# Designing a minibinder against a Planctomycetia phage protein

The target is a phage protein from Planctomycetia, and the sequence shown may be only one domain of it. The binder is a small helical protein. Everything reported here, structures and outcomes alike, is a prediction model's view of the interface and not a laboratory result.

Target sequence: MSHKFPKITILAAALVLGTPLLPWNADPCETQAQYLHLTAEQMQAALLCPTDESKMFVTDCYELVARGVVPEALVLSSFNYAYQKPKNRWVYFQESLKRRCEKMGIDLAAERKKLH

Starting binder sequence: NAEEEAAREGRVDKFLAQLSRLAGGNPSEKRAVLEDVREFLKDEKNREVLLEVYRDMLEDNKKAPEDEREAGDRLIAAAREIAKEFFGEEQ

The two are predicted to dock like this:
């Protein structure tokens, strides 16, 4: 229960150390289980990937997740974003994933190049 | 009709590949991409595809959450660059 903080209770601020650790109740197993039902081939089909190159992009993403280079959550978030699009899903997936990786300091193009 | 729709989807997919190259664009690749697009746009059916894809991207981006608009913005910017390059010239 957080009440308004009186300015004069600065000594109680030392208890703040217990507060920053509250939100780790997320269950990574449940998130993983939700998206483990899609193979790379199923994701390619759902994204309507038209070419071998666009399909390879998805296969590469699965490999980078398996290697721990790219967080699975970024791939799944990018897929969910792209799947909402009625058209051109594969290109929205690619750009969204590139952007999300960039924000986390992951150069997706460079990591894909290492696979080949 | 189904055959015509499949052919149109193929043209759309080819154009989207060029947009992706340009949007992620290394400046050294930009000239090569624009040359490929120039050849692509010689066909009037492909010019129609450019306009339709551009409009679709604008509409889809309006619906996107703000923190997910950047991917759409980059694709739209690439399409605008192409439109500026080729719609401002009569050929």
């Amino acid at each position: 229960m957080s009440h308004k903080f009186p300015k004069i209770t600065i000594l109680a601020a030392a208890l703040v150390l217990g507060t920053p650790l509250l939100p780790w109740n997320a269950d990574p197993c449940e998130t993983q289980a939700q998206y483990l039902h899609l193979t790379a081939e199923q994701m390619q089909a759902a994204l309507l990937c038209p070419t071998d190159e666009s399909k390879m992009f998805v296969t590469d993403c699965y490999e980078l997740v398996a290697r721990g280079v790219v967080p699975e959550a970024l791939v799944l978030s990018s897929f969910n974003y792209a799947y909402q699009k009625p058209k051109n899903r594969w290109v929205y997936f690619q750009e969204s994933l590139k952007r999300r990786c960039e924000k986390m300091g992951i150069d997706l193009a460079a990591e894909r190049k290492k696979l080949h | 009709n189904a055959e015509e729709e499949a052919a149109r989807e193929g043209r759309v997919d080819k154009f989207l590949a060029q947009l992706s190259r340009l949007a992620g664009g290394n400046p050294s690749e930009k000239r090569a991409v624009l040359e490929d697009v120039r050849e692509f746009l010689k066909d009037e059916k492909n010019r129609e595809v450019l306009l339709e894809v551009y409009r679709d991207m604008l509409e889809d981006n309006k619906k996107a959450p703000e923190d997910e608009r950047e991917a759409g913005d980059r694709l739209i910017a690439a399409a605008r660059e192409i439109a500026k390059e080729f719609f401002g010239e009569e050929q």

## The site and the starting interface

The target surface combines a greasy, aromatic patch with a good deal of positive charge. Its helices supply Tyr81, Trp90, Val91 and Tyr92, along with Glu95, Lys98, Arg99 and Lys103. Its loops add Pro50, Lys85, Lys87 and Asn88.

In the starting model, binder helix 1 set Leu16 against target Asn88, Trp90 and Val91, with Asp13 on Pro50 and Ser20 hydrogen-bonded to Lys98. On helix 3, Asp56 paired with Lys87 and Asp60 sat on Lys85. On helix 4, Glu70 paired with Arg99, Ala71 lay against Glu95 and Ser96, and Leu75 covered Val91, Tyr92 and Glu95. This was the first working design.

## Trial 1: leucine 75 to methionine

Leu75, on binder helix 4, rested on target Val91, Tyr92 and Glu95. Methionine is also hydrophobic, but longer and more flexible. The substitution was inferior by the score, and the working design stayed as it was. The variant was not placed confidently, so its contacts cannot be read; the looser side chain may have suited the patch less well.

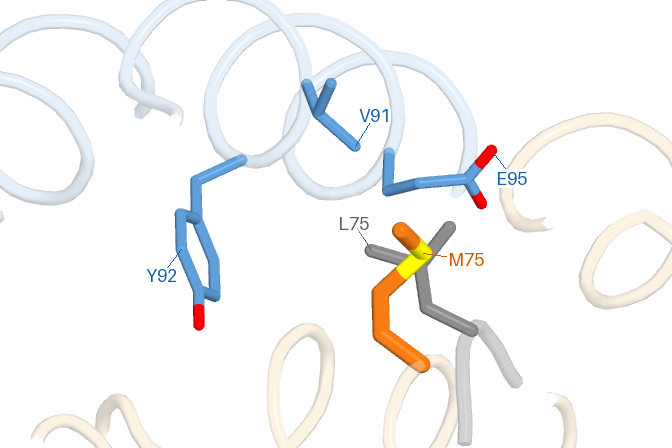
Leucine 75 to methionine, with the old side chain in gray, the new one in orange and target Val91, Tyr92 and Glu95 in blue. In every panel, a dashed line is a polar contact in that particular model; the discussion ignores those that don't recur across predictions.

## Trial 2: alanine 17 to glutamate

Ala17, on binder helix 1, made only marginal contact with target Trp90. Glutamate brought length and negative charge. The change was expected neither to help nor to hurt, and it was not carried forward. Glu17 touched Trp90 as lightly as alanine had. Elsewhere, binder Arg74 gained a salt bridge with target Glu95, while Asp60 lost its backbone hydrogen bond to Lys85 and Glu68 its salt bridge with Arg100. The position probably sits too far out to matter much.

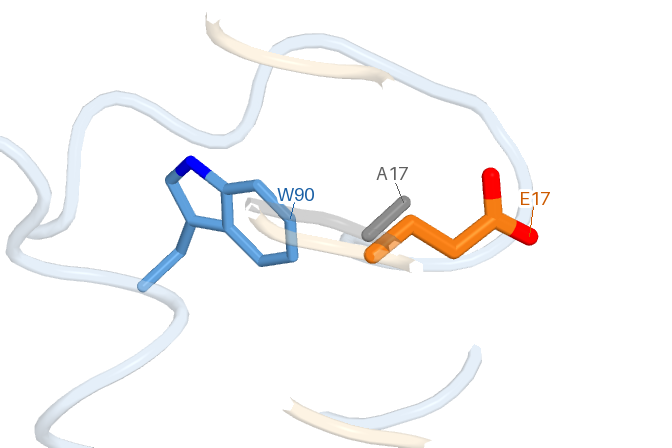
Alanine 17 to glutamate, beside target Trp90.

## Trial 3: leucine 16 to tyrosine, aspartate 60 to asparagine, alanine 64 to valine

Leu16 packed against target Asn88, Trp90 and Val91. Asp60, on helix 3, gave Lys85 a backbone hydrogen bond and close packing, and Ala64, in a loop, grazed Tyr81 and Lys85. Together the three substitutions were predicted to weaken binding, so none was kept. No reliable placement emerged, and the trial cannot say which of them did the harm.

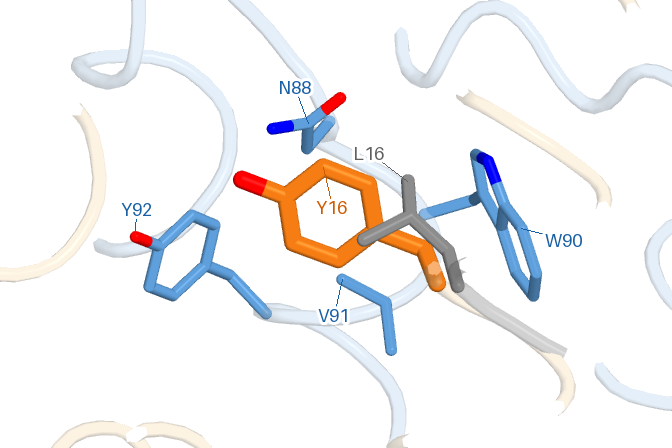
Leucine 16 to tyrosine, laid onto the earlier design's pose, near target Asn88, Trp90, Val91 and Tyr92.

## Trial 4: leucine 16 to asparagine

Here Leu16 was changed alone, its place against target Asn88, Trp90 and Val91 going to a shorter, polar side chain. By the score the variant was inferior, and leucine stayed. The model gave no trustworthy position for Asn16. A likely reason is that a polar group is a poor substitute for a greasy one beside tryptophan and valine.

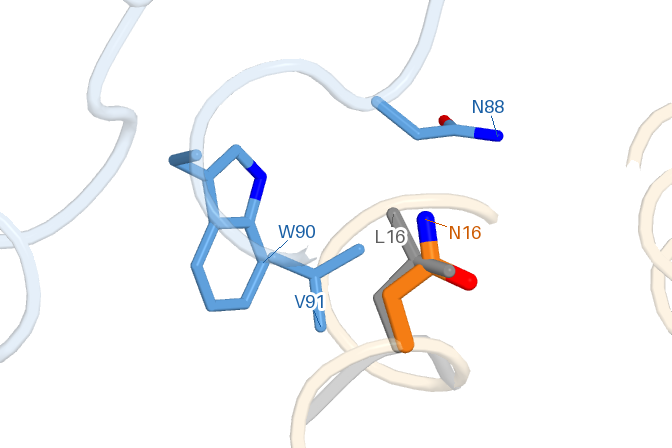
Leucine 16 to asparagine, laid onto the earlier design's pose, near target Asn88, Trp90 and Val91.

## Trial 5: serine 20 to alanine, alanine 71 to aspartate, leucine 75 to isoleucine

Ser20 hydrogen-bonded to target Lys98, Ala71 lay on Glu95 and Ser96, and Leu75 covered Val91, Tyr92 and Glu95. The combination was expected to hurt, and the working design did not change. Its interface could not be modelled with confidence. Aspartate 71 would have put negative charge near target Glu95, a plausible contributor, but the three effects cannot be separated.

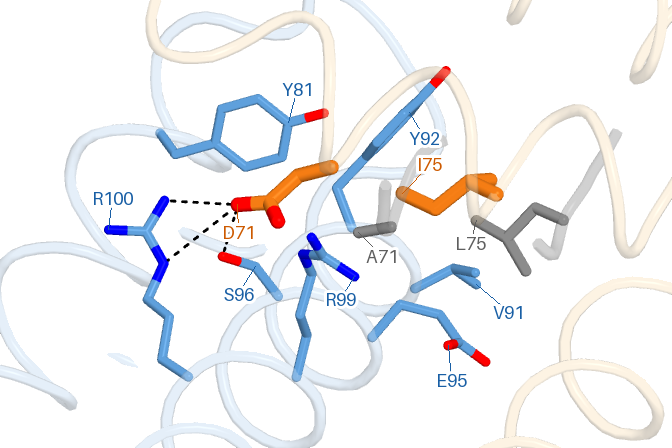
Alanine 71 to aspartate and leucine 75 to isoleucine, with target Tyr81, Val91, Tyr92, Glu95, Ser96, Arg99 and Arg100.

## Trial 6: leucine 16 to glutamine

Glutamine is closer to leucine in size than asparagine is, but still polar. It replaced the leucine that packed on target Asn88, Trp90 and Val91. Weaker binding was predicted, and the substitution was dropped. Again the new contacts were too uncertain to read. Since the longer polar side chain fared no better than a rank of inferior, polarity itself looks like a probable problem here.

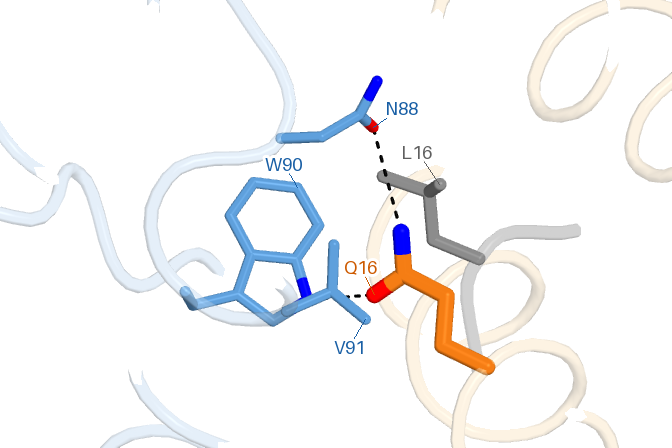
Leucine 16 to glutamine, near target Asn88, Trp90 and Val91.

## Trial 7: aspartate 60 to alanine

Asp60 packed on target Lys85 and made a backbone hydrogen bond to it. Alanine removed the side chain's charge and most of its bulk. The variant was inferior by the score, leaving the working design in place. It had no dependable pose. Losing a negative charge beside a lysine is a reasonable explanation.

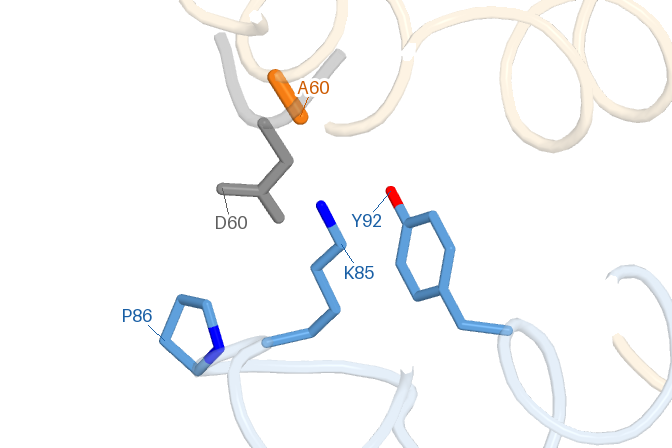
Aspartate 60 to alanine, near target Lys85, Pro86 and Tyr92.

## Trial 8: aspartate 60 to threonine

The same aspartate, against target Lys85, now gave way to threonine, which is polar but uncharged. This too was expected to hurt and was not adopted. The model remained unsure where the variant sat. The result fits the idea that charge, more than polarity, is what counts beside Lys85.

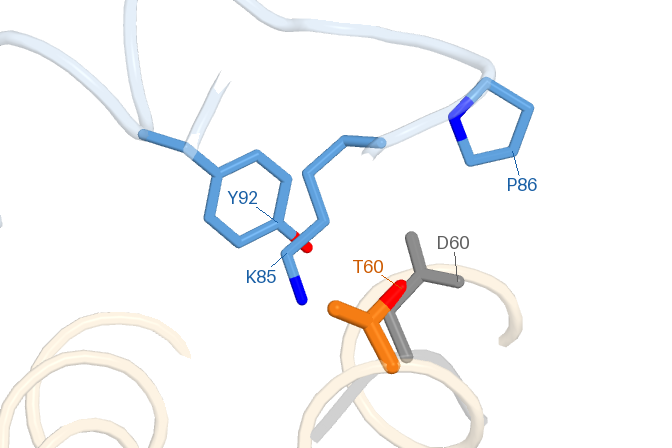
Aspartate 60 to threonine, laid onto the earlier design's pose, near target Lys85, Pro86 and Tyr92.

## Trial 9: alanine 71 to valine

Ala71, on helix 4, lay against target Glu95 and Ser96. Valine added a little hydrophobic bulk. Binding was predicted to strengthen by a large margin, and Val71 entered the working design. It kept both contacts and reached Tyr81 as well, so better filling of the space beside that tyrosine is a likely reason. Asp60 exchanged its backbone hydrogen bond for a salt bridge with Lys85, Arg74 paired with Glu95, and Glu68 lost Arg100.

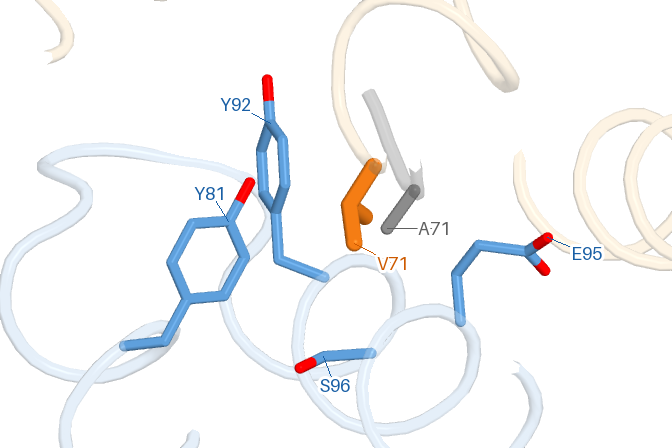
Alanine 71 to valine, near target Tyr81, Tyr92, Glu95 and Ser96.

## Trial 10: leucine 16 to threonine, alanine 23 to arginine, leucine 75 to valine

In the working design, Leu16 held target Asn88, Trp90 and Val91, Ala23 brushed Glu95, and Leu75 packed on Tyr92 and Glu95. The triple variant was far inferior by the score and was set aside. No confident interface was returned. Two leucines had been cut down and a large charged residue added, and the damage cannot be assigned to any one of these.

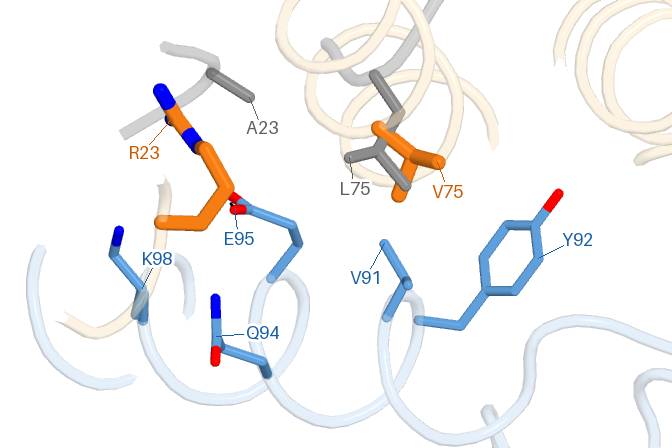
Alanine 23 to arginine and leucine 75 to valine, near target Val91, Tyr92, Gln94, Glu95 and Lys98.

## Trial 11: leucine 75 to phenylalanine

Leu75 rested on target Tyr92 and Glu95, and phenylalanine offered a larger, aromatic surface. The substitution was expected to hurt, so leucine was retained. Yet Phe75 touched Val91 as well as Tyr92 and Glu95. The one recorded loss was the hydrogen bond from Ser20 to Lys98, which may have offset the gain.

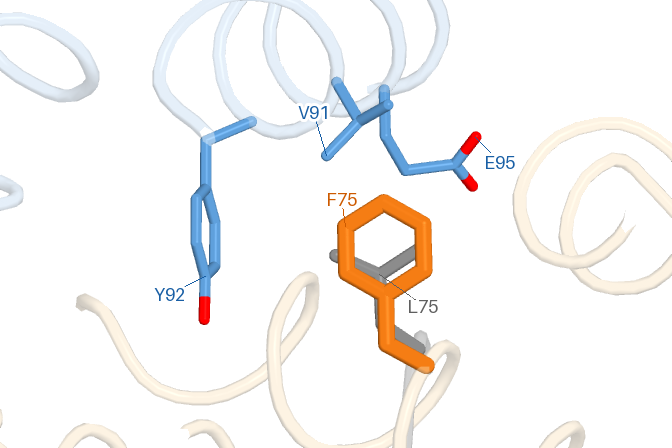
Leucine 75 to phenylalanine, near target Val91, Tyr92 and Glu95.

## Trial 12: alanine 23 to lysine

Ala23, on helix 1, just reached target Glu95. Lysine placed a long, positively charged side chain there. Predicted binding weakened greatly, and alanine was kept. Lys23 did pack on Glu95, its natural partner by charge, so the contacts do not explain the result.

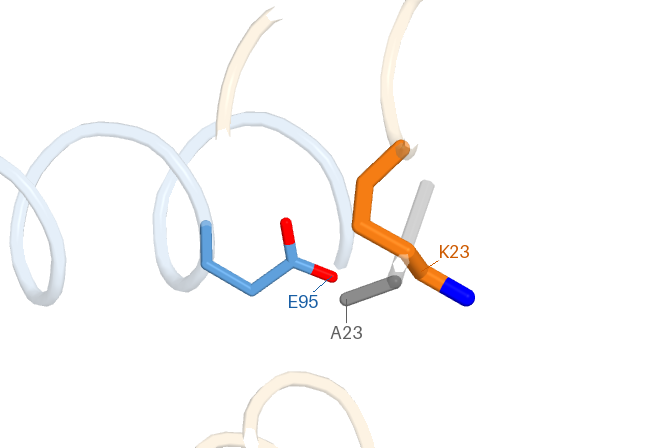
Alanine 23 to lysine, near target Glu95.

## Trial 13: aspartate 13 to threonine

Asp13, on helix 1, packed on target Pro50. Threonine is of similar size but carries no charge. By the score it was inferior, and aspartate remained. Thr13 still packed on Pro50, so the listed contacts leave the drop unexplained.

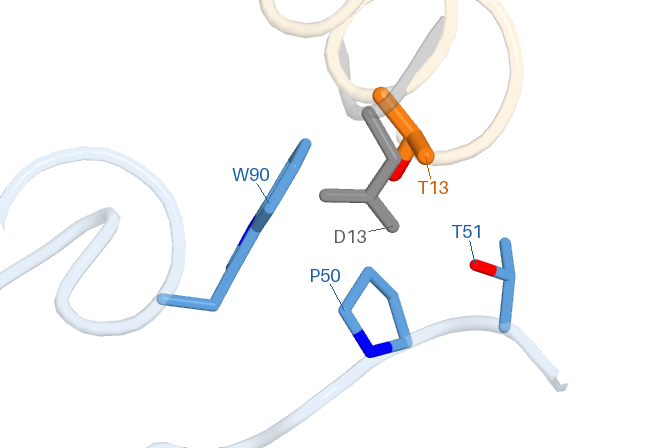
Aspartate 13 to threonine, near target Pro50, Thr51 and Trp90.

## Trial 14: aspartate 60 to alanine, glutamate 68 to aspartate, valine 71 to isoleucine

Asp60 now held target Lys85 by a salt bridge, Glu68 lightly touched Tyr81 and Gln84, and Val71 packed on Tyr81, Glu95 and Ser96. The set was expected to hurt badly, and nothing was carried forward. Ile71 kept valine's contacts and added Arg99, and Asp68 packed on Tyr81. Ala60, however, lost Lys85, and Arg74 lost its salt bridge with Glu95. Those lost charge pairs may account for the fall, though the trial does not isolate them.

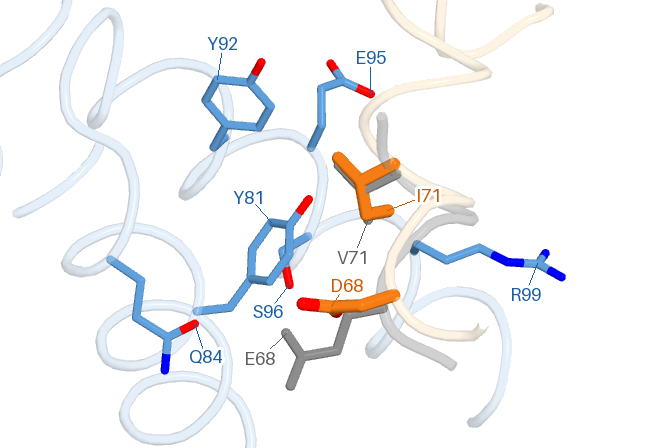
Glutamate 68 to aspartate and valine 71 to isoleucine, near target Tyr81, Gln84, Tyr92, Glu95, Ser96 and Arg99.

## Trial 15: aspartate 60 to glutamate

Asp60 packed on target Lys85 and formed a salt bridge with it. Glutamate keeps the charge on a slightly longer side chain. The score barely separated the two, and the working design kept aspartate. Glu60 preserved both interactions, which probably explains the even result. Ser20 also gained a hydrogen bond to Gln94, and Arg74 packed on Glu95.

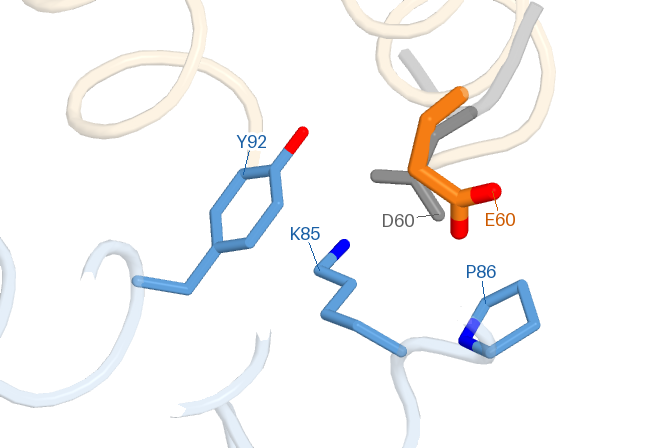
Aspartate 60 to glutamate, near target Lys85, Pro86 and Tyr92.

## Trial 16: leucine 16 to alanine

Leu16 still covered target Asn88, Trp90 and Val91. Alanine is nonpolar but much smaller. The variant was predicted to bind less strongly, and leucine stayed. Ala16 reached only Val91. Asp13 picked up contacts with Thr51 and a hydrogen bond to Trp90, but these evidently did not make up for what was probably a loss of hydrophobic bulk.

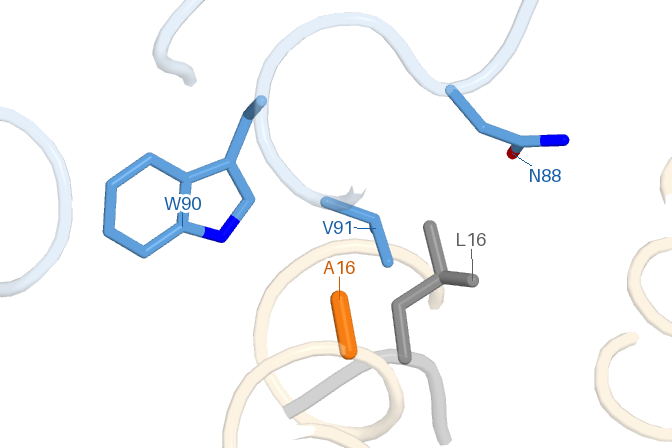
Leucine 16 to alanine, near target Asn88, Trp90 and Val91.

## Trial 17: serine 20 to leucine

Ser20, on helix 1, hydrogen-bonded to target Lys98 through both its backbone and its side chain. Leucine gave up the side-chain bond for hydrophobic bulk. The substitution was superior by the score, and Leu20 joined the working design. It packed on Trp90, Val91, Gln94 and Glu95 while its backbone still bonded to Lys98. Greater hydrophobic cover over Trp90 and Val91 is the likely benefit.

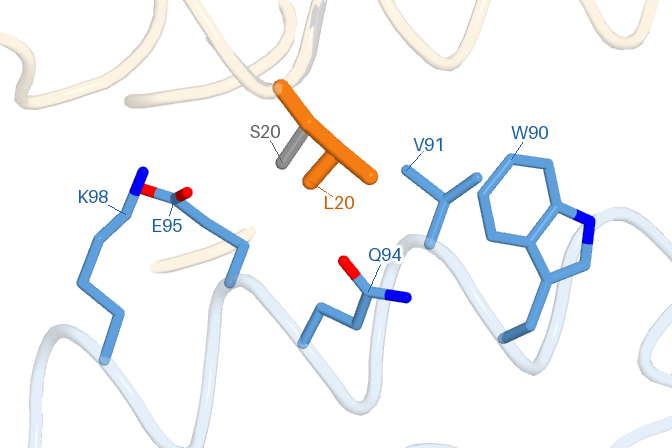
Serine 20 to leucine, near target Trp90, Val91, Gln94, Glu95 and Lys98.

## Trial 18: leucine 50 to phenylalanine, leucine 75 to phenylalanine, alanine 79 to leucine

Leu75 packed on target Val91, Tyr92 and Glu95, while Leu50 on helix 3 and Ala79 on helix 4 had no steady target contact. Together the substitutions were expected to help, and all three were carried forward. Phe75 kept leucine's contacts, positions 50 and 79 still met nothing on the target, and binder Met57 newly packed on Tyr92. Several polar contacts disappeared: Leu20's backbone bond to Lys98, Glu68's to Gln84, and Arg74's salt bridge with Glu102. Phe75 alone had been inferior before Leu20 was present, so either its new surroundings or its companions may have made the difference.

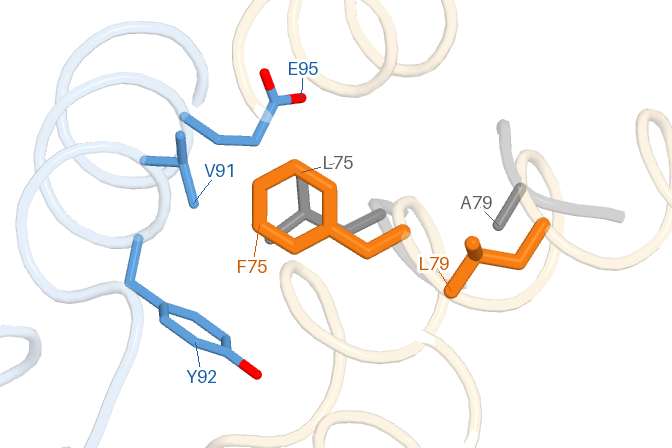
Leucine 75 to phenylalanine and alanine 79 to leucine, near target Val91, Tyr92 and Glu95.

## The best design

The last working design was the best of the series, and far superior to the start by the score. It carries Leu20, Phe50, Val71, Phe75 and Leu79.

Final binder sequence: NAEEEAAREGRVDKFLAQLLRLAGGNPSEKRAVLEDVREFLKDEKNREVFLEVYRDMLEDNKKAPEDEREVGDRFIAALREIAKEFFGEEQ

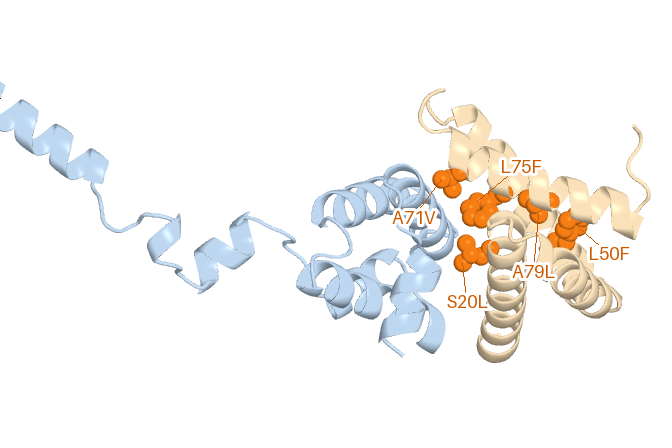
The whole final complex, with the target in pale blue, the binder in pale orange and the side chains that differ from the start as orange spheres.

## What this target wants from a binder

The predictions favor a hydrophobic strip across target Trp90, Val91 and Tyr92. Position 16 should stay leucine: asparagine, glutamine and alanine each scored worse alone, and tyrosine and threonine did so in combinations. Position 20 favors leucine over serine, even at the cost of a side-chain hydrogen bond.

Position 71 favors valine, which fits beside Tyr81, Glu95 and Ser96 and gave the clearest gain from a single substitution. Aspartate and isoleucine there appeared only in losing combinations, so neither has been judged alone. Position 75 needs a hydrophobic residue, but the choice depends on context: methionine lost to leucine, and phenylalanine lost alone, then won in company.

Position 60 wants a negative charge facing Lys85. Aspartate and glutamate were nearly equal, while alanine and threonine were worse. Asp56 facing Lys87 and Glu70 facing Lys103 follow the same logic, but neither was tested. Asp13 is best left alone, though the reason is unclear.

The main things to avoid are polar or shortened side chains at position 16, loss of charge at position 60, and lysine at position 23, where an apparently suitable contact with Glu95 came with a much poorer prediction. A new contact, by itself, is not enough reason to expect a better binder.